Mutating a nanobody against a Mesorhizobium oxidoreductase

The starting design is a 125-residue nanobody, modelled against an SDR family NAD(P)-dependent oxidoreductase from an unclassified Mesorhizobium, possibly just one domain of it. All structures and outcomes here are computed predictions that no experiment has checked.

Target: KAVETRSGGLDILINNAALFDLAPIVEISRASYDRLFCVNVAGTLFMLQAAARSMIARGKGGRIINMASQAGRRGEALVAVYCATKAAVISLTQSAGLDLIKHRINVNAIAPGVVDS

Starting nanobody: DVQLVESGGGLVQPGGSLRLSCAASGRTSSIRFTGWFRQAPGKEREFVVAILRSGSTYDAVSLEGRFTISRDNAKNTVYLQINSLRPEDTAVYYCASATSYIFDEDNMESGFDYWGQGTLVTVSS

Computed backbone of the complex, before any changes:
Amino acid sequence: KAVETRSGGLDILINNAALFDLAPIVEISRASYDRLFCVNVAGTLFMLQAAARSMIARGKGGRIINMASQAGRRGEALVAVYCATKAAVISLTQSAGLDLIKHRINVNAIAPGVVDS
Amino acid sequence: DVQLVESGGGLVQPGGSLRLSCAASGRTSSIRFTGWFRQAPGKEREFVVAILRSGSTYDAVSLEGRFTISRDNAKNTVYLQINSLRPEDTAVYYCASATSYIFDEDNMESGFDYWGQGTLVTVSS
Repeated sequence: KAVETRSGGLDILINNAALFDLAPIVEISRASYDRLFCVNVAGTLFMLQAAARSMIARGKGGRIINMASQAGRRGEALVAVYCATKAAVISLTQSAGLDLIKHRINVNAIAPGVVDS
Repeated sequence: DVQLVESGGGLVQPGGSLRLSCAASGRTSSIRFTGWFRQAPGKEREFVVAILRSGSTYDAVSLEGRFTISRDNAKNTVYLQINSLRPEDTAVYYCASATSYIFDEDNMESGFDYWGQGTLVTVSS
């Protein structure tokens, strides 16, 4: 079992890892696409999966927060693949939230404010 | 195999302007981005603005458009125009270039391969 901080039965996971590319659309490479999706999307999904499995096994619910961006709701020039990965994270968050509510696990996405670093 | 040399720093009064230059030499054909970072006393180096090979520009939102980057391909030189200078703009300004399109959201400078020596901009108060 993973090491957990005892806080009255509440567990929290924060997913916050992302790469971005700066490329005109006509210069986007397959390698860049694969790398960004691997880190930003697959990384988020499987960390969420591991956390959800742990929370379900303990039976005390929990909270999962995925870091997103306004870019996931709107596109920006030069960062097309990055924006696509953030939209995918928003979609995954919504589906996971619907699936995991029966286990009292809340899954939400947070968009950082004005600065996205 | 790429050398970057900055120039144009100096002492200016608040509200003034400066133009910094970054001359590149060596194997510049692989460069995708050239840009500027700055490091104020006691602070970490931070990204300012960059220009892509295509001519597109990407700038830090917090600088509110006061910083303009341009390029002269014939001279292999990138310029940074700084307007409406404020005392908090006091820093060493570094030219940097990158051969990759991919950057870490939390550490953009790690994606830059070549760095100049820096040029000091001091804004008097």

Numbering runs sequentially along each chain rather than following an antibody scheme. The nanobody lays CDR3 along the target's A18 to L22, making backbone hydrogen bonds through Y101, F103 and E105. Its I102 rests against the target's L19, S32, R35 and L36. F33 in CDR1 touches target L22, while CDR2 covers target F20, L22, P24 and L78. Each mutant is built on the best design so far, the baseline, and compared with it.

We begin with E105L in CDR3. The glutamate hydrogen-bonds to the target's A18 backbone and to Y82, and packs against both and F20. With this mutation, binding is expected to fall sharply. The model cannot place the mutant with confidence, so its contacts are unknown, but leucine has no polar group to offer Y82.

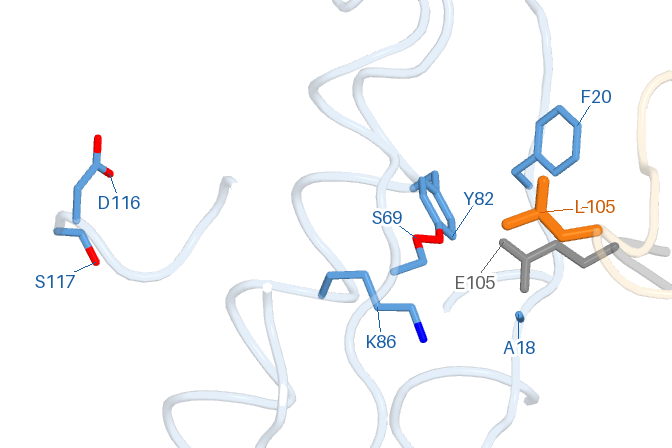
E105L near target A18, F20, Y82 and K86, with the old side chain gray, the new one orange and target residues blue. The close-ups each come from a single predicted structure, whose polar contacts are dashed; some don't hold up in repeat predictions, and the text doesn't count them.

L52W changes a CDR2 leucine that rests on the target's P24 and L78. Once it is introduced, the nanobody becomes a weaker predicted binder. No reliable pose emerges here either. Tryptophan may simply be too bulky for the space.

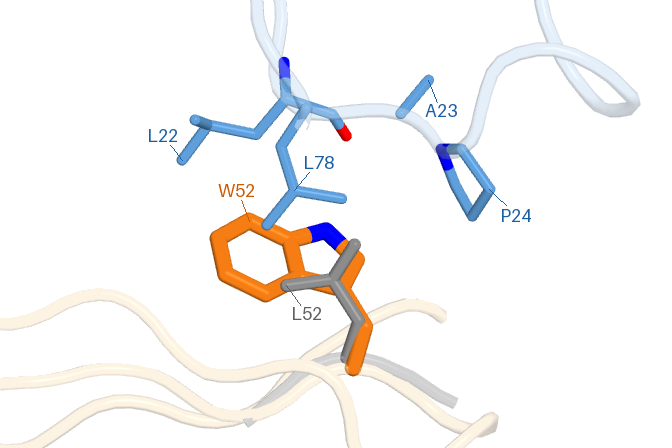
L52W laid onto the earlier design's pose, with target L22, A23, P24 and L78.

Y101T replaces a tyrosine that pairs backbones with target L22, lies against L22, A23 and E27, and hydrogen-bonds to E27. Bearing this mutation, the nanobody is predicted to bind more strongly, and the mutant becomes the baseline. Threonine gives up A23 and E27 but keeps its hold on L22, adding hydrogen bonds to D21 and the L22 backbone. Neighbors shift too: binder E105 trades F20 packing for a salt bridge with target K86, I102 moves from R35 to D21, and L52 from P24 to L22. A short side chain with a hydroxyl seems to let the loop seat better.

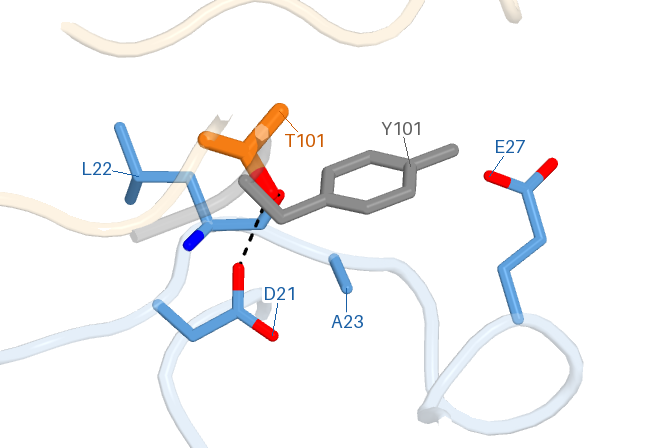
Y101T with target D21, L22, A23 and E27.

Next, T101F changes that threonine, with its bonds to target D21 and L22, into an aromatic residue. Predicted binding deteriorates against the baseline. Phenylalanine keeps only the backbone pairing with L22, and binder L52 and I102 lose their recently gained contacts. The ring apparently cannot replace the hydroxyl's bonds.

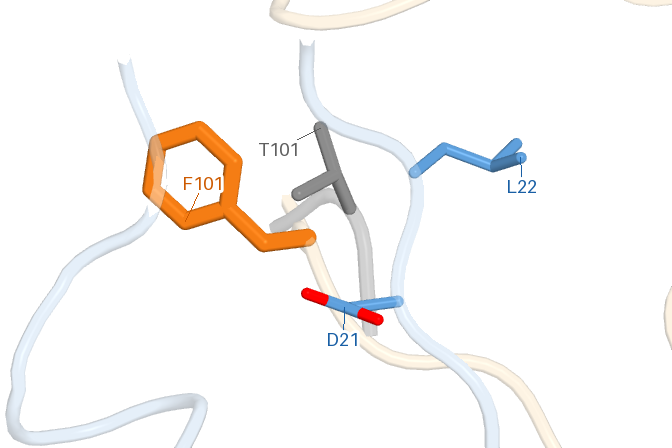
T101F with target D21 and L22.

S110A alters a CDR3 serine that has no lasting contact with the target. For this mutant, binding probably persists about unchanged. Alanine stays clear of the target too, so the interface likely has little to gain or lose. The baseline keeps its serine.

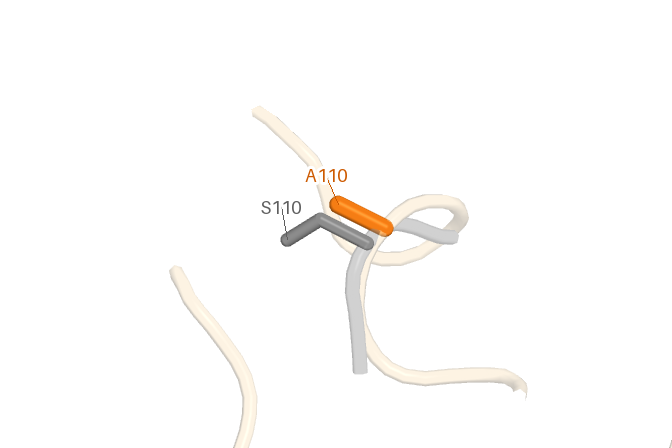
S110A, with no target residue close enough to draw.

T101G removes the side chain that bonds to target D21 and packs against L22. The computed affinity declines. Glycine only grazes F20 and D21, and even the backbone pairing with L22 goes. Binder R32 steps in with a salt bridge to D21 and a hydrogen bond to the L22 backbone, but this seems insufficient, perhaps because glycine also loosens the loop.

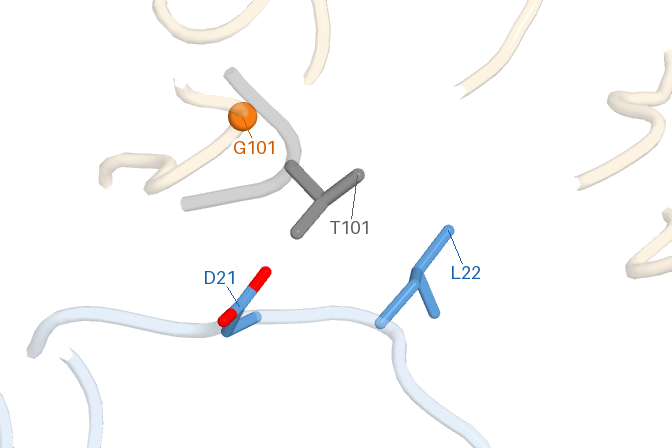
T101G with target D21 and L22.

F103K puts a charge in place of a CDR3 ring that lies against the target's F20 and L22, at a position whose backbone bonds to F20. Binding is expected to drop far below the baseline. Lysine retains both kinds of contact with F20 but loses L22. A flexible, charged chain is probably a poor cover for this greasy patch.

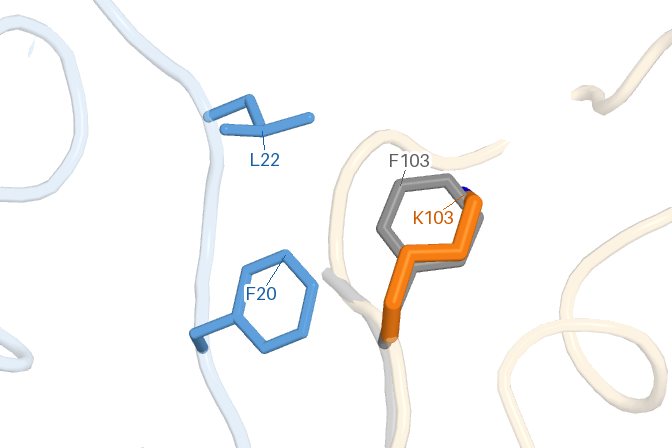
F103K with target F20 and L22.

F103V swaps the same ring, which spans target F20 and L22, for a small hydrophobic side chain. The nanobody becomes a much weaker binder in the model. Valine holds F20 but falls short of L22, and binder T101 loses its packing and extra hydrogen bond there as well. Being hydrophobic appears insufficient without reach.

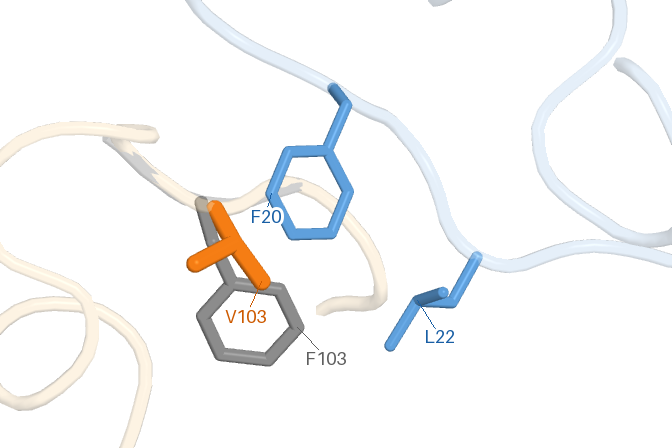
F103V with target F20 and L22.

F103I sets a somewhat longer branched side chain where the ring meets F20 and L22. This mutant is predicted to bind less strongly than the baseline, though the loss is milder than with valine. Isoleucine reaches both target residues, which may explain the difference. Yet binder T101 again loosens its hold on L22, and E105 loses its salt bridge to K86, suggesting that the flat ring also helps position its neighbors.

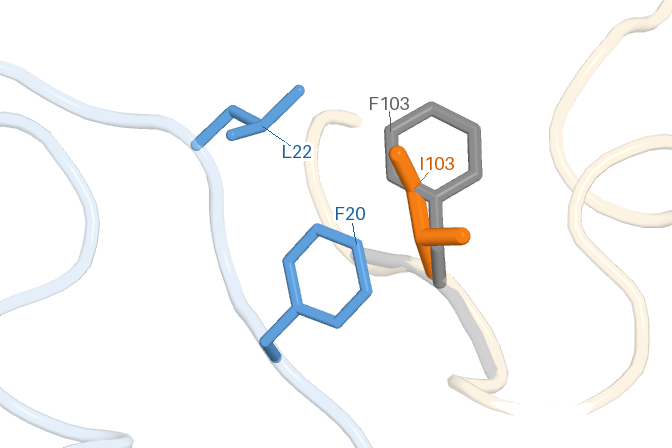
F103I with target F20 and L22.

In CDR2, S54K lengthens a serine that just brushes the target's P24 and E27. Modelled binding holds roughly steady. Lysine packs against E27 and forms a salt bridge with it, but at the edge of an interface such a pair may only repay the cost of shedding water and restraining a long side chain. The mutation is not kept.

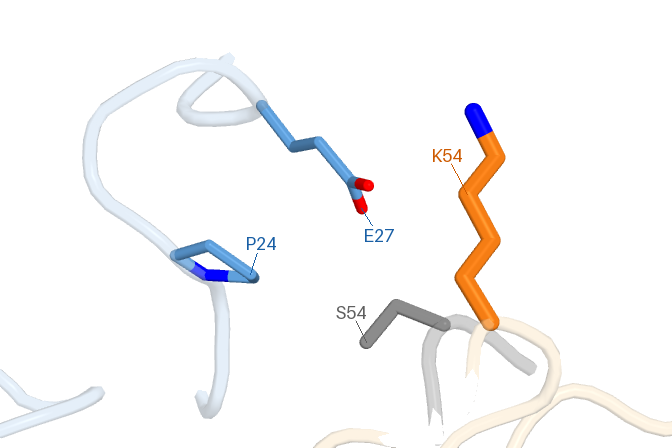
S54K with target P24 and E27.

E105H returns to the glutamate that now pairs with target A18, hydrogen-bonds to Y82 and forms a salt bridge with K86. Binding probably deteriorates. Histidine keeps A18 and picks up F20, but loses Y82 and K86. Together with the leucine mutant, this suggests that the site favors a carboxylate over nonpolar packing.

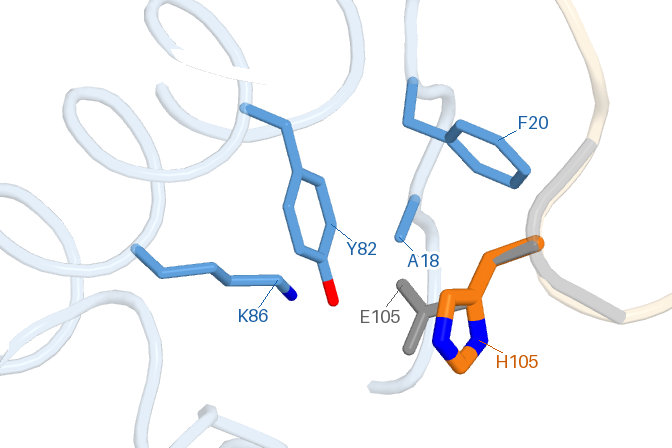
E105H with target A18, F20, Y82 and K86.

M108F changes a CDR3 methionine that leans on the target's F20. The predicted affinity stays about level. Phenylalanine packs against F20 too, while binder Y58 loses its contact there, so the ring may just redistribute the packing. Methionine stays in the baseline.

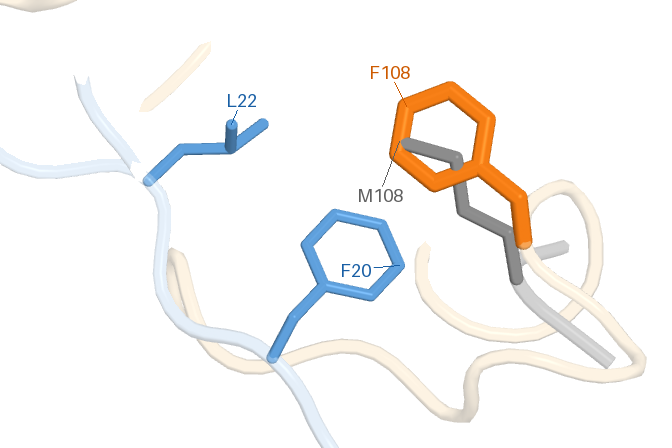
M108F with target F20 and L22.

T101V keeps threonine's shape but exchanges its hydroxyl for a methyl, at the position that engages target D21 and L22. Binding is expected to decrease. Only the backbone pairing with L22 survives, and binder I102 slips off D21. Since the two side chains are so close in size, this is the clearest sign that the hydroxyl matters.

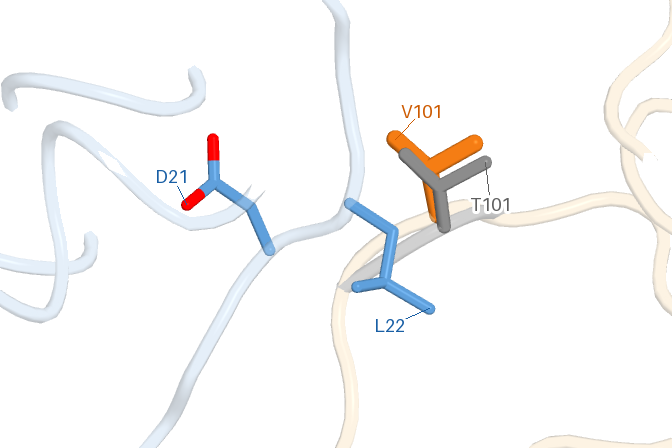
T101V with target D21 and L22.

F103S replaces the ring over target F20 and L22 with a small polar side chain. The nanobody becomes a far weaker predicted binder. Serine preserves the backbone bond to F20 but packs against neither residue. Every substitution at 103 keeps that bond and still fares worse, which points to the side chain as the deciding factor.

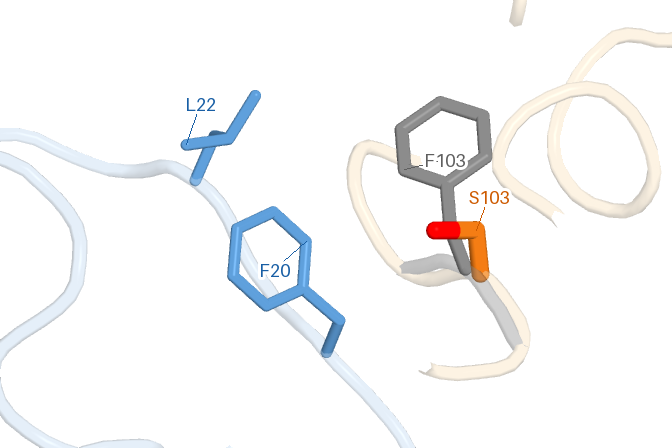
F103S with target F20 and L22.

F33V shrinks the CDR1 phenylalanine that touches the target's L22. Bearing it, the nanobody is predicted to bind more strongly, and this mutant becomes the baseline. Valine makes no lasting target contact, binder Y58 lets go of F20, and T101 loses its extra hydrogen bond to the L22 backbone. The contacts do not explain the gain, though relief of crowding around L22 is conceivable.

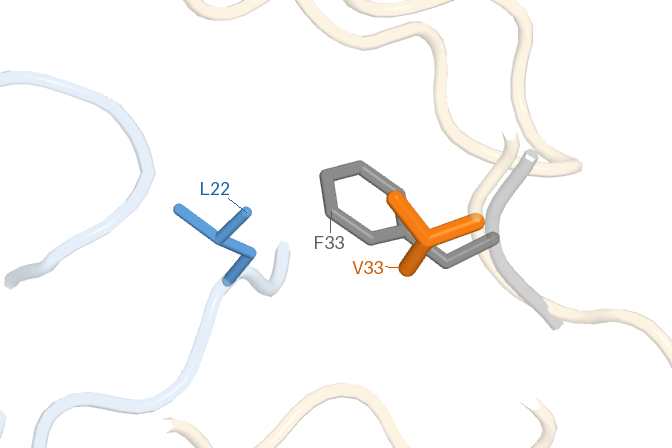
F33V with target L22.

The best design overall carries Y101T and F33V. It is predicted to bind far better than the starting nanobody, although its modelled interface is only moderately confident.

Final nanobody: DVQLVESGGGLVQPGGSLRLSCAASGRTSSIRVTGWFRQAPGKEREFVVAILRSGSTYDAVSLEGRFTISRDNAKNTVYLQINSLRPEDTAVYYCASATSTIFDEDNMESGFDYWGQGTLVTVSS

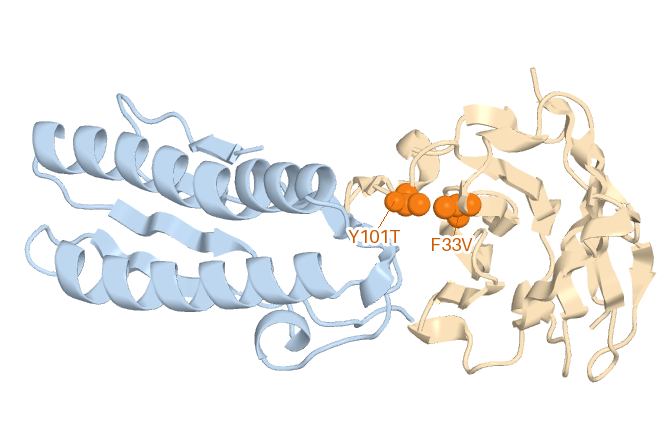
The final complex, with the target pale blue, the binder pale orange and the side chains that differ from the start as orange spheres.

For this target, the predictions favor a CDR3 that pairs its backbone with A18, F20 and L22 and supplies matching side chains. On the binder, that means threonine at 101 for a hydrogen bond to target D21, phenylalanine at 103 to cover F20 and L22, and glutamate at 105 for Y82 and K86. Binder I102, L52, S56 and Y58 complete the interface, and 108 accepts either methionine or phenylalanine against target F20. Valine fares better than phenylalanine at 33, while reaching for target E27 from 54 brings no clear benefit. The changes to avoid are losing the short hydroxyl-bearing side chain at 101, putting a smaller or charged residue at 103, removing the acid at 105 and forcing tryptophan into 52.